# Mutating a minibinder against the lipoprotein GldH

The surface covered by this binder was a patch of strands and neighbouring loops on the gliding motility lipoprotein GldH from Saprospiraceae. It mixed aromatic side chains with polar and charged ones, and the 66-residue minibinder lay against it with its third and fourth helices.

Target sequence: MIRAAFIAFTFLLTLSACDRGVLVSEKWKWKDQQWINGDKKSFVMEALDTTTVYQMDIQLSHEETYKYQNLYIKTLTKYPSGKEVSSVTSLELINEDGSWAGDKGEGGRKVDIPLQHRFTFPEVGSYTWSVEPFMRVDTVEGINSLKVVCRQVKE

Starting binder sequence: SDEELDAMTPEELLALLQRAVANGASIRTVMRIIDAAHRALERSGDEELTRNFMDPIQEAYEQAMQ

All structures and effects on binding here were computed, and none was measured. Each mutant was compared with the reference, meaning the best design up to that point, initially the starting binder.

## 1. T50I

Predicted binding by the T50I mutant surpassed that of the reference, so the mutation was kept. In helix 4, the binder's Thr50 had rested against the target's Tyr72 and Phe134. Isoleucine retained both and reached target Val88. Replacing a hydroxyl with hydrocarbon probably suited this nonpolar cluster, although hydrogen bonds from helix 3 also shifted.

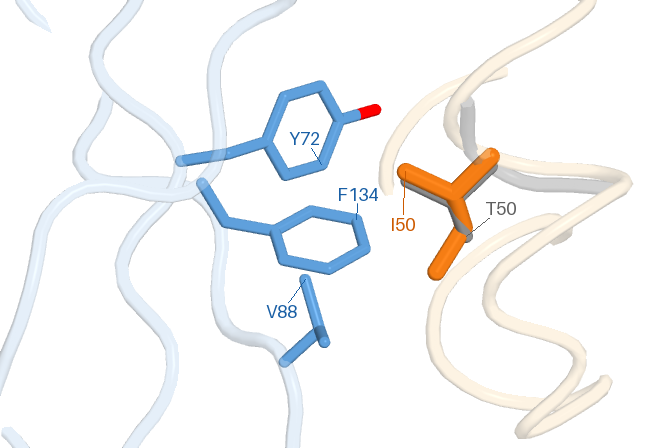
T50I beside target Tyr72, Val88 and Phe134, with the old side chain gray, the new one orange and target residues blue. Dashes in these pictures mark polar contacts in a single prediction; the text counts only contacts that most of the models share.

## 2. Y61F

Y61F was predicted to make the binder hold the target less well, and was dropped. Phenylalanine in helix 4 touched the target's Gln69 and Ile94, just as tyrosine had. The hydroxyl seemed to matter, but the contacts did not show why.

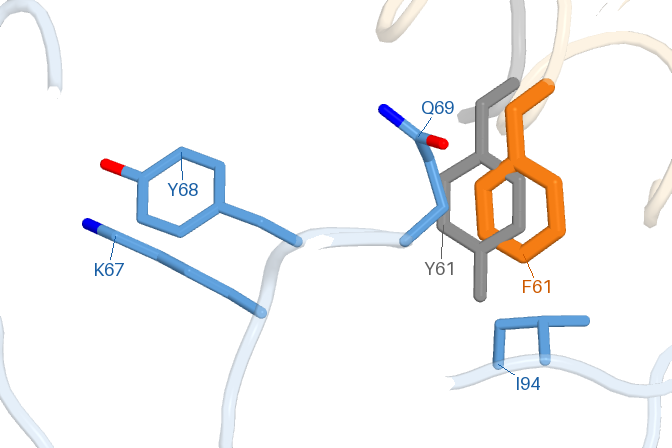
Y61F with target Lys67, Tyr68, Gln69 and Ile94.

## 3. D35E

The D35E mutant showed essentially no change in computed affinity and was set aside. The binder's Asp35, in helix 3, sat near the target's Glu92, pairing two negative charges. The longer glutamate preserved that pairing and also approached target Glu96, so any repulsion presumably remained.

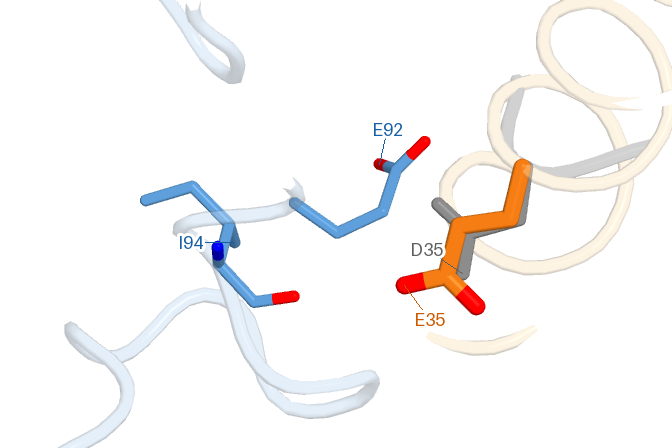
D35E near target Glu92 and Ile94.

## 4. E47I

E47I was expected to leave binding about the same, and the reference stood. In helix 4, the binder's Glu47 had formed a salt bridge with target Lys74 and touched Val88 and Phe134. Isoleucine kept only Phe134. The salt bridge therefore looked dispensable, though rearranged helix 3 contacts may have offset its loss.

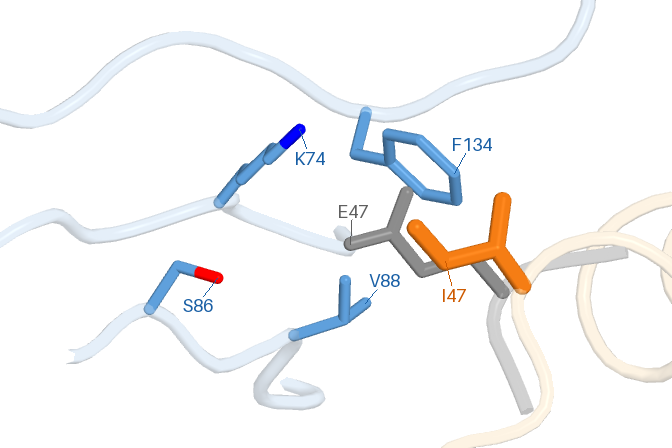
E47I among target Lys74, Ser86, Val88 and Phe134.

## 5. R51L

With R51L, the modelled binder bound more readily, and this mutant became the reference. The binder's Arg51, in helix 4, had lain against the target's Phe134 and Arg136. Leucine stayed on Phe134, while its backbone hydrogen-bonded to Arg136. The gain plausibly came from removing a positive charge beside another while keeping a nonpolar partner for the ring. Binder His38 also exchanged a hydrogen bond to target Glu92 for one to Tyr72.

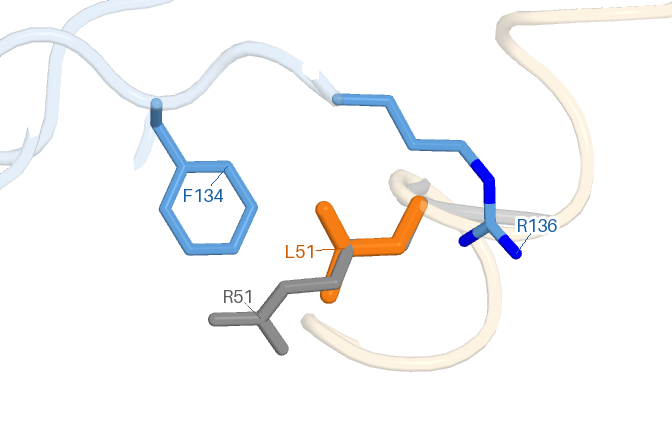
R51L next to target Phe134 and Arg136.

## 6. H38Y

Predicted binding by H38Y trailed far behind that of the reference, so histidine stayed. From helix 3, the binder's His38 had hydrogen-bonded to target Gln69 and Tyr72 and touched Asn70 and Ser90. Tyrosine touched more of the target but lost the bond to Tyr72, and binder Gln58 lost its bond to Gln69. The larger ring probably disturbed a polar network that the compact histidine fitted.

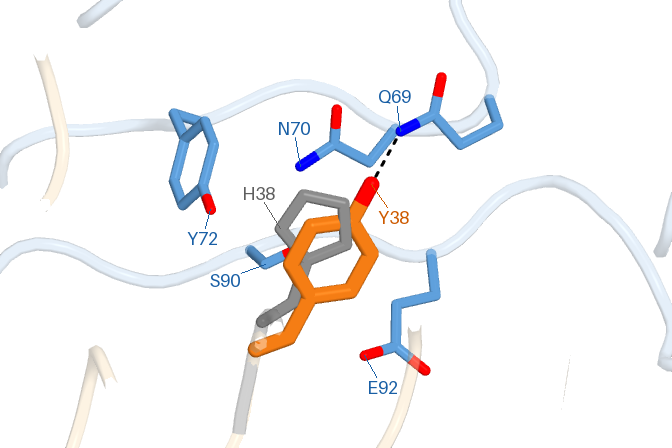
H38Y surrounded by target Gln69, Asn70, Tyr72, Ser90 and Glu92.

## 7. D35N

D35N made the binder a better partner in the prediction, and it joined T50I and R51L in the reference. Asparagine is about the size of aspartate but neutral, and it settled against the target's Glu92 without the opposing force of a like charge. Since glutamate had not helped here, removing the charge was the likely benefit. Elsewhere, binder Arg28 gained a backbone-to-backbone hydrogen bond with target Glu96, while binder Gln58 lost its bond to Gln69.

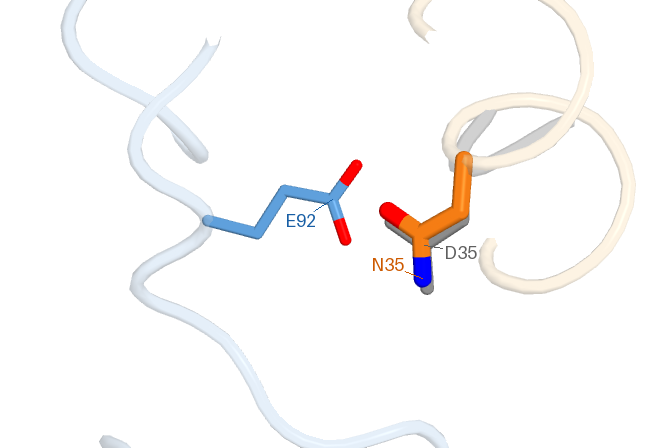
D35N facing target Glu92.

## 8. I50V

Computed affinity hardly moved with I50V, and isoleucine was retained. Valine, one carbon smaller, still touched the target's Tyr72, Val88 and Phe134. Valine has nearly the shape of the original threonine, which suggested that nonpolar character mattered more here than length.

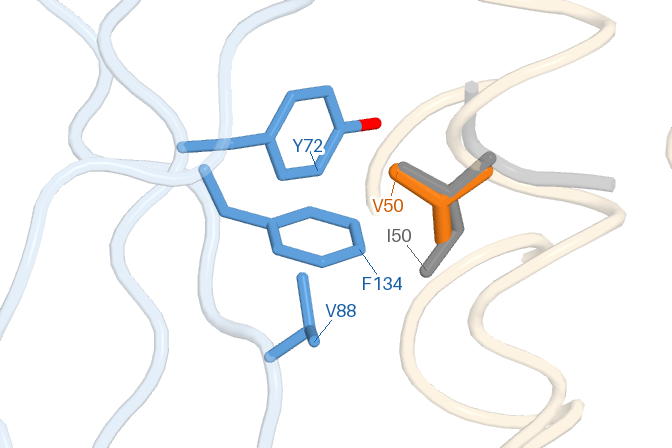
I50V against target Tyr72, Val88 and Phe134.

## 9. N52S

The prediction for N52S was largely unchanged binding, so it was not adopted. The binder's Asn52, in helix 4, had hydrogen-bonded to target Arg136, whereas the shorter serine made no lasting contact. Binder Leu51 now leaned on that arginine, so the lost bond was perhaps either minor or compensated.

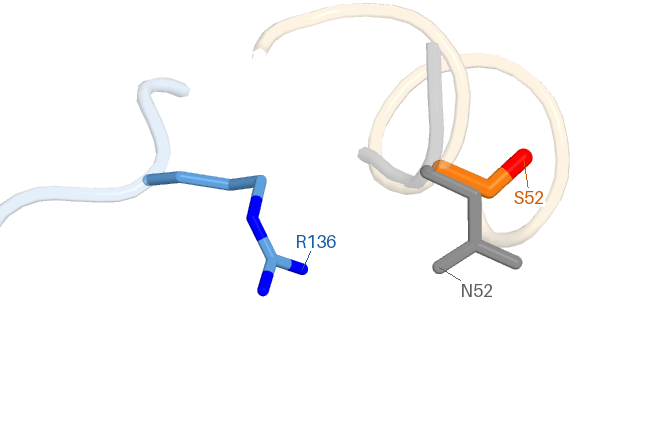
N52S near target Arg136.

## 10. I34E

Carrying I34E, the binder was predicted to bind less readily, and the mutation was discarded. The binder's Ile34, in helix 3, had rested on target Gln69. Glutamate kept the contact and added a hydrogen bond to it. That bond may not have repaid the cost of drawing a charged group partly out of water.

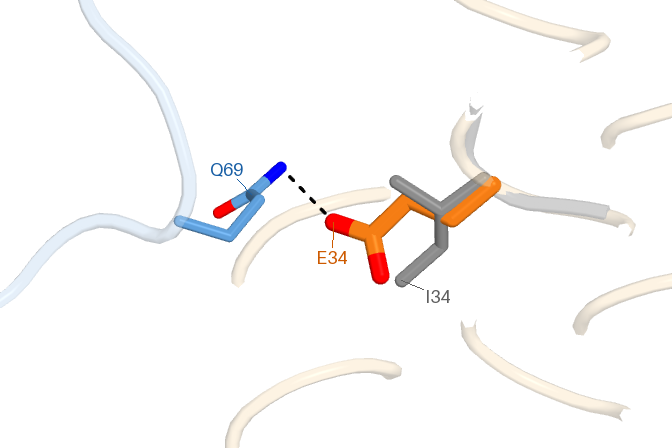
I34E beside target Gln69.

## 11. Y61E

The Y61E mutant fell well short of the reference in predicted binding and was rejected. The binder's Tyr61 had lain on target Gln69, which glutamate only grazed, and the backbone bond between binder Arg28 and target Glu96 disappeared. Together with the milder loss from phenylalanine, this suggested that both ring and hydroxyl contributed.

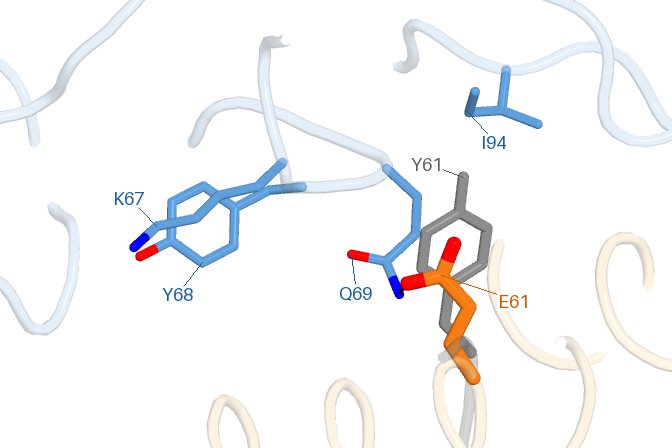
Y61E with target Lys67, Tyr68, Gln69 and Ile94.

## 12. Q58E

Q58E was modelled as binding the target worse, so glutamine remained. In helix 4, the binder's Gln58 had touched target Tyr68 and hydrogen-bonded to the backbone of Lys67. Glutamate kept Tyr68 but bonded to Gln69 instead. An amide can donate a hydrogen to a backbone carbonyl and a carboxylate cannot, which may explain the loss.

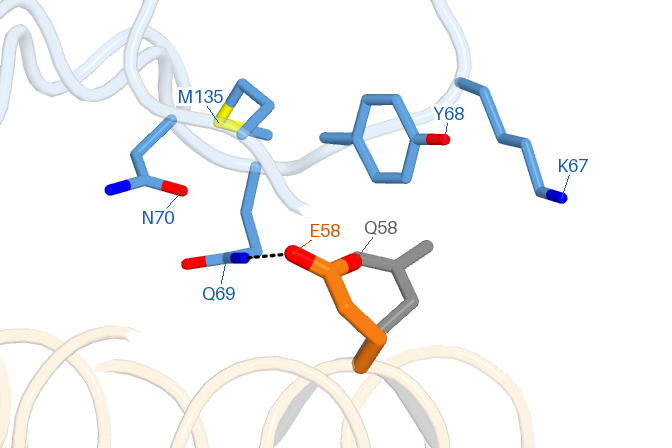
Q58E among target Lys67, Tyr68, Gln69, Asn70 and Met135.

## 13. M31Y

M31Y brought a loss in computed affinity and was not carried forward. The binder's Met31, in helix 3, had touched target Ile94 and Glu96. Tyrosine also reached Gln69, Asp97 and Gly98, and binder Asn35 and Arg39 gained polar contacts. However, binder Ile27 left target Asp97, Arg28 lost its backbone bond to Glu96, and His38 lost its bond to Gln69. The bulky ring apparently made room for itself at its neighbours' expense.

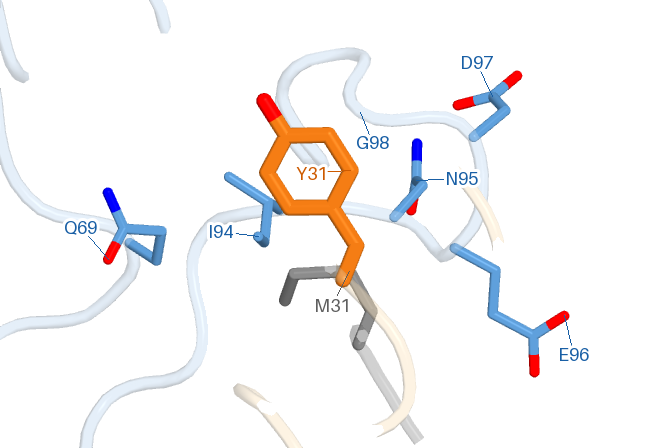
M31Y beside target Gln69 and the loop from Ile94 to Gly98.

## 14. M54S

M54S was expected to weaken binding, and the reference was unchanged. From helix 4, the binder's Met54 had nestled among the target's Tyr72, Phe134, Met135 and Arg136. Serine merely brushed Tyr72, probably leaving this largely nonpolar site underfilled.

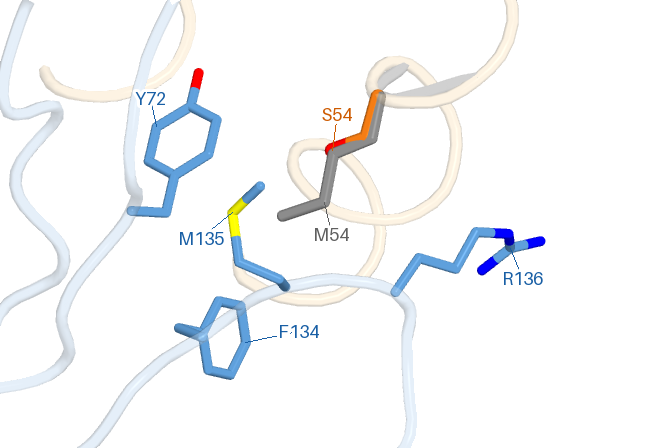
M54S with target Tyr72, Phe134, Met135 and Arg136.

## 15. M54R

With M54R, the binder was predicted to bind far less readily, so methionine stayed. Arginine hydrogen-bonded to target Tyr68 and still touched Met135 and Arg136, but gave up Tyr72 and Phe134. Like serine, it left the aromatic pair poorly covered. It also put a positive charge beside target Arg136, which could account for the larger loss.

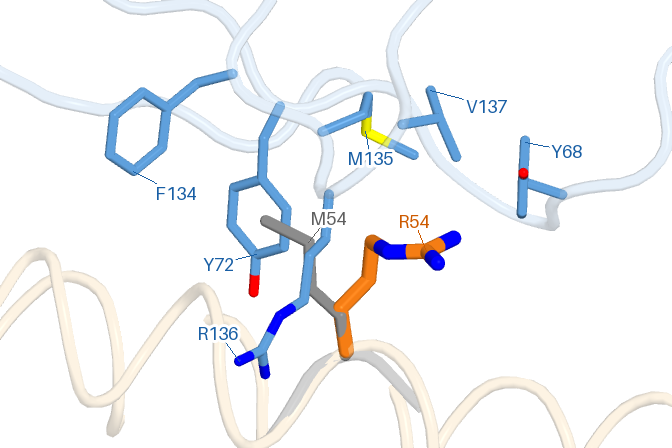
M54R among target Tyr68, Tyr72, Phe134, Met135 and Arg136.

## 16. D55E

Predicted binding by D55E resembled that of the reference, which was kept. The binder's Asp55, in helix 4, had formed a salt bridge with target Arg136 in the starting design, but by now scarcely reached it. Glutamate made no persistent contact, so little seemed to be at stake.

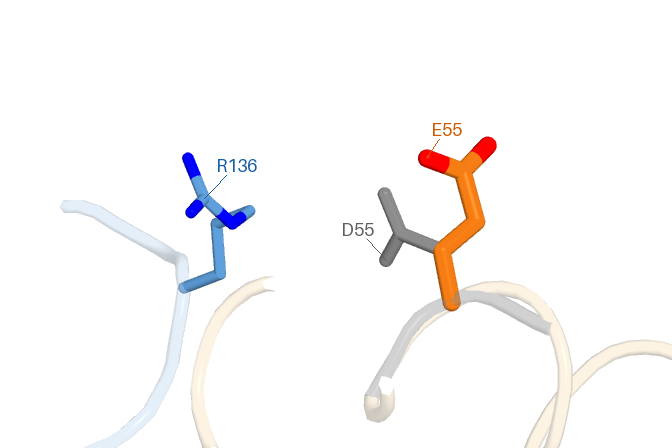
D55E near target Arg136.

## 17. M31V

M31V left the modelled binder about as good as before and was not taken up. Valine kept methionine's contacts with target Ile94 and Glu96, although binder Arg28 lost its backbone bond to Glu96. This position seemed to tolerate a smaller nonpolar side chain better than a bulky ring.

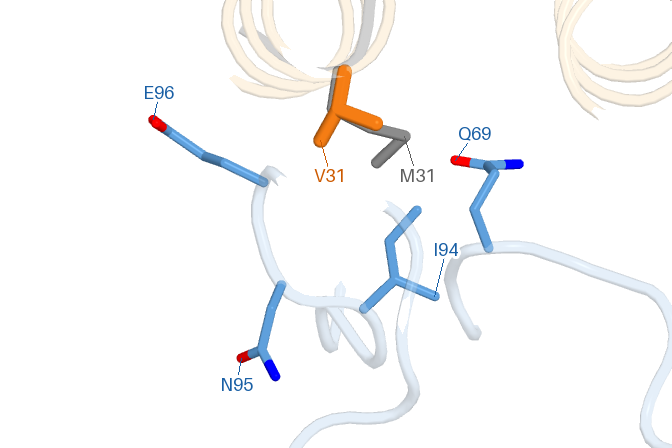
M31V with target Gln69, Ile94, Asn95 and Glu96.

## 18. Q58L

The Q58L mutant suffered a large loss in predicted affinity and was discarded. It could not be placed reliably on the target, so its contacts were unknown. Leucine's side chain cannot make the hydrogen bond that binder Gln58 had made to the backbone of target Lys67. As with glutamate, losing the amide was a plausible cause.

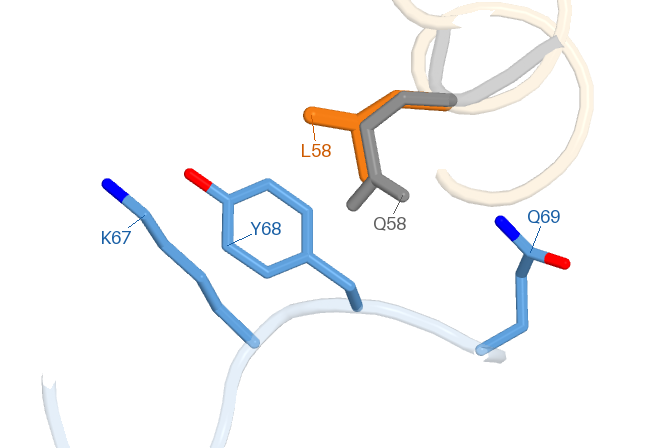
Q58L, laid onto the earlier design's pose, near target Lys67, Tyr68 and Gln69.

## What this target wants from a binder

The best design combined D35N, T50I and R51L. Its predicted binding was far better than that of the starting binder, and its interface was modelled with confidence.

Final binder sequence: SDEELDAMTPEELLALLQRAVANGASIRTVMRIINAAHRALERSGDEELILNFMDPIQEAYEQAMQ

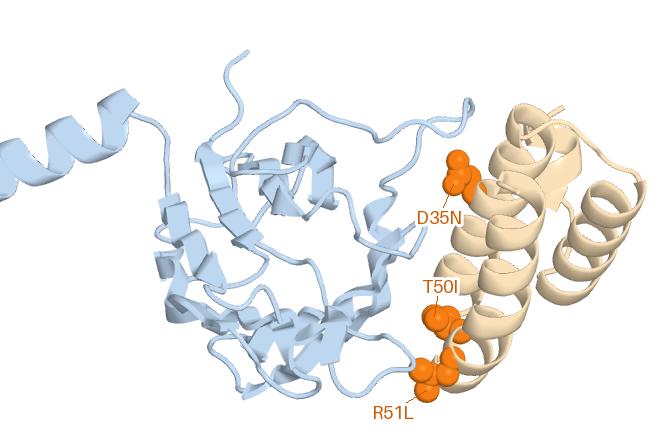
The whole final complex, with the target pale blue, the binder pale orange and the side chains that differ from the start as orange spheres.

The predictions favored nonpolar cover for the target's Tyr72, Val88 and Phe134, supplied by isoleucine or valine at binder position 50, leucine at 51 and methionine at 54. Around the target's loop from Lys67 to Gln69 and the adjoining strand, they favored specific side chains on the binder: His38 and Gln58 for hydrogen bonds, and Ile34 and Tyr61 for packing. Facing the target's acidic stretch around Glu92 and Glu96, they preferred a neutral amide at binder position 35 and a modest nonpolar residue at 31. Binder positions 47, 52 and 55 tolerated the substitutions tried.

The predictions argued against like charges beside target Glu92 or Arg136, glutamate at binder positions 34, 58 or 61, leucine at 58, small polar or charged residues at 54, and tyrosine at 31 or 38. Added contacts often came with weaker predicted binding, while each favored mutation matched a side chain's polarity or charge to the surface opposite it.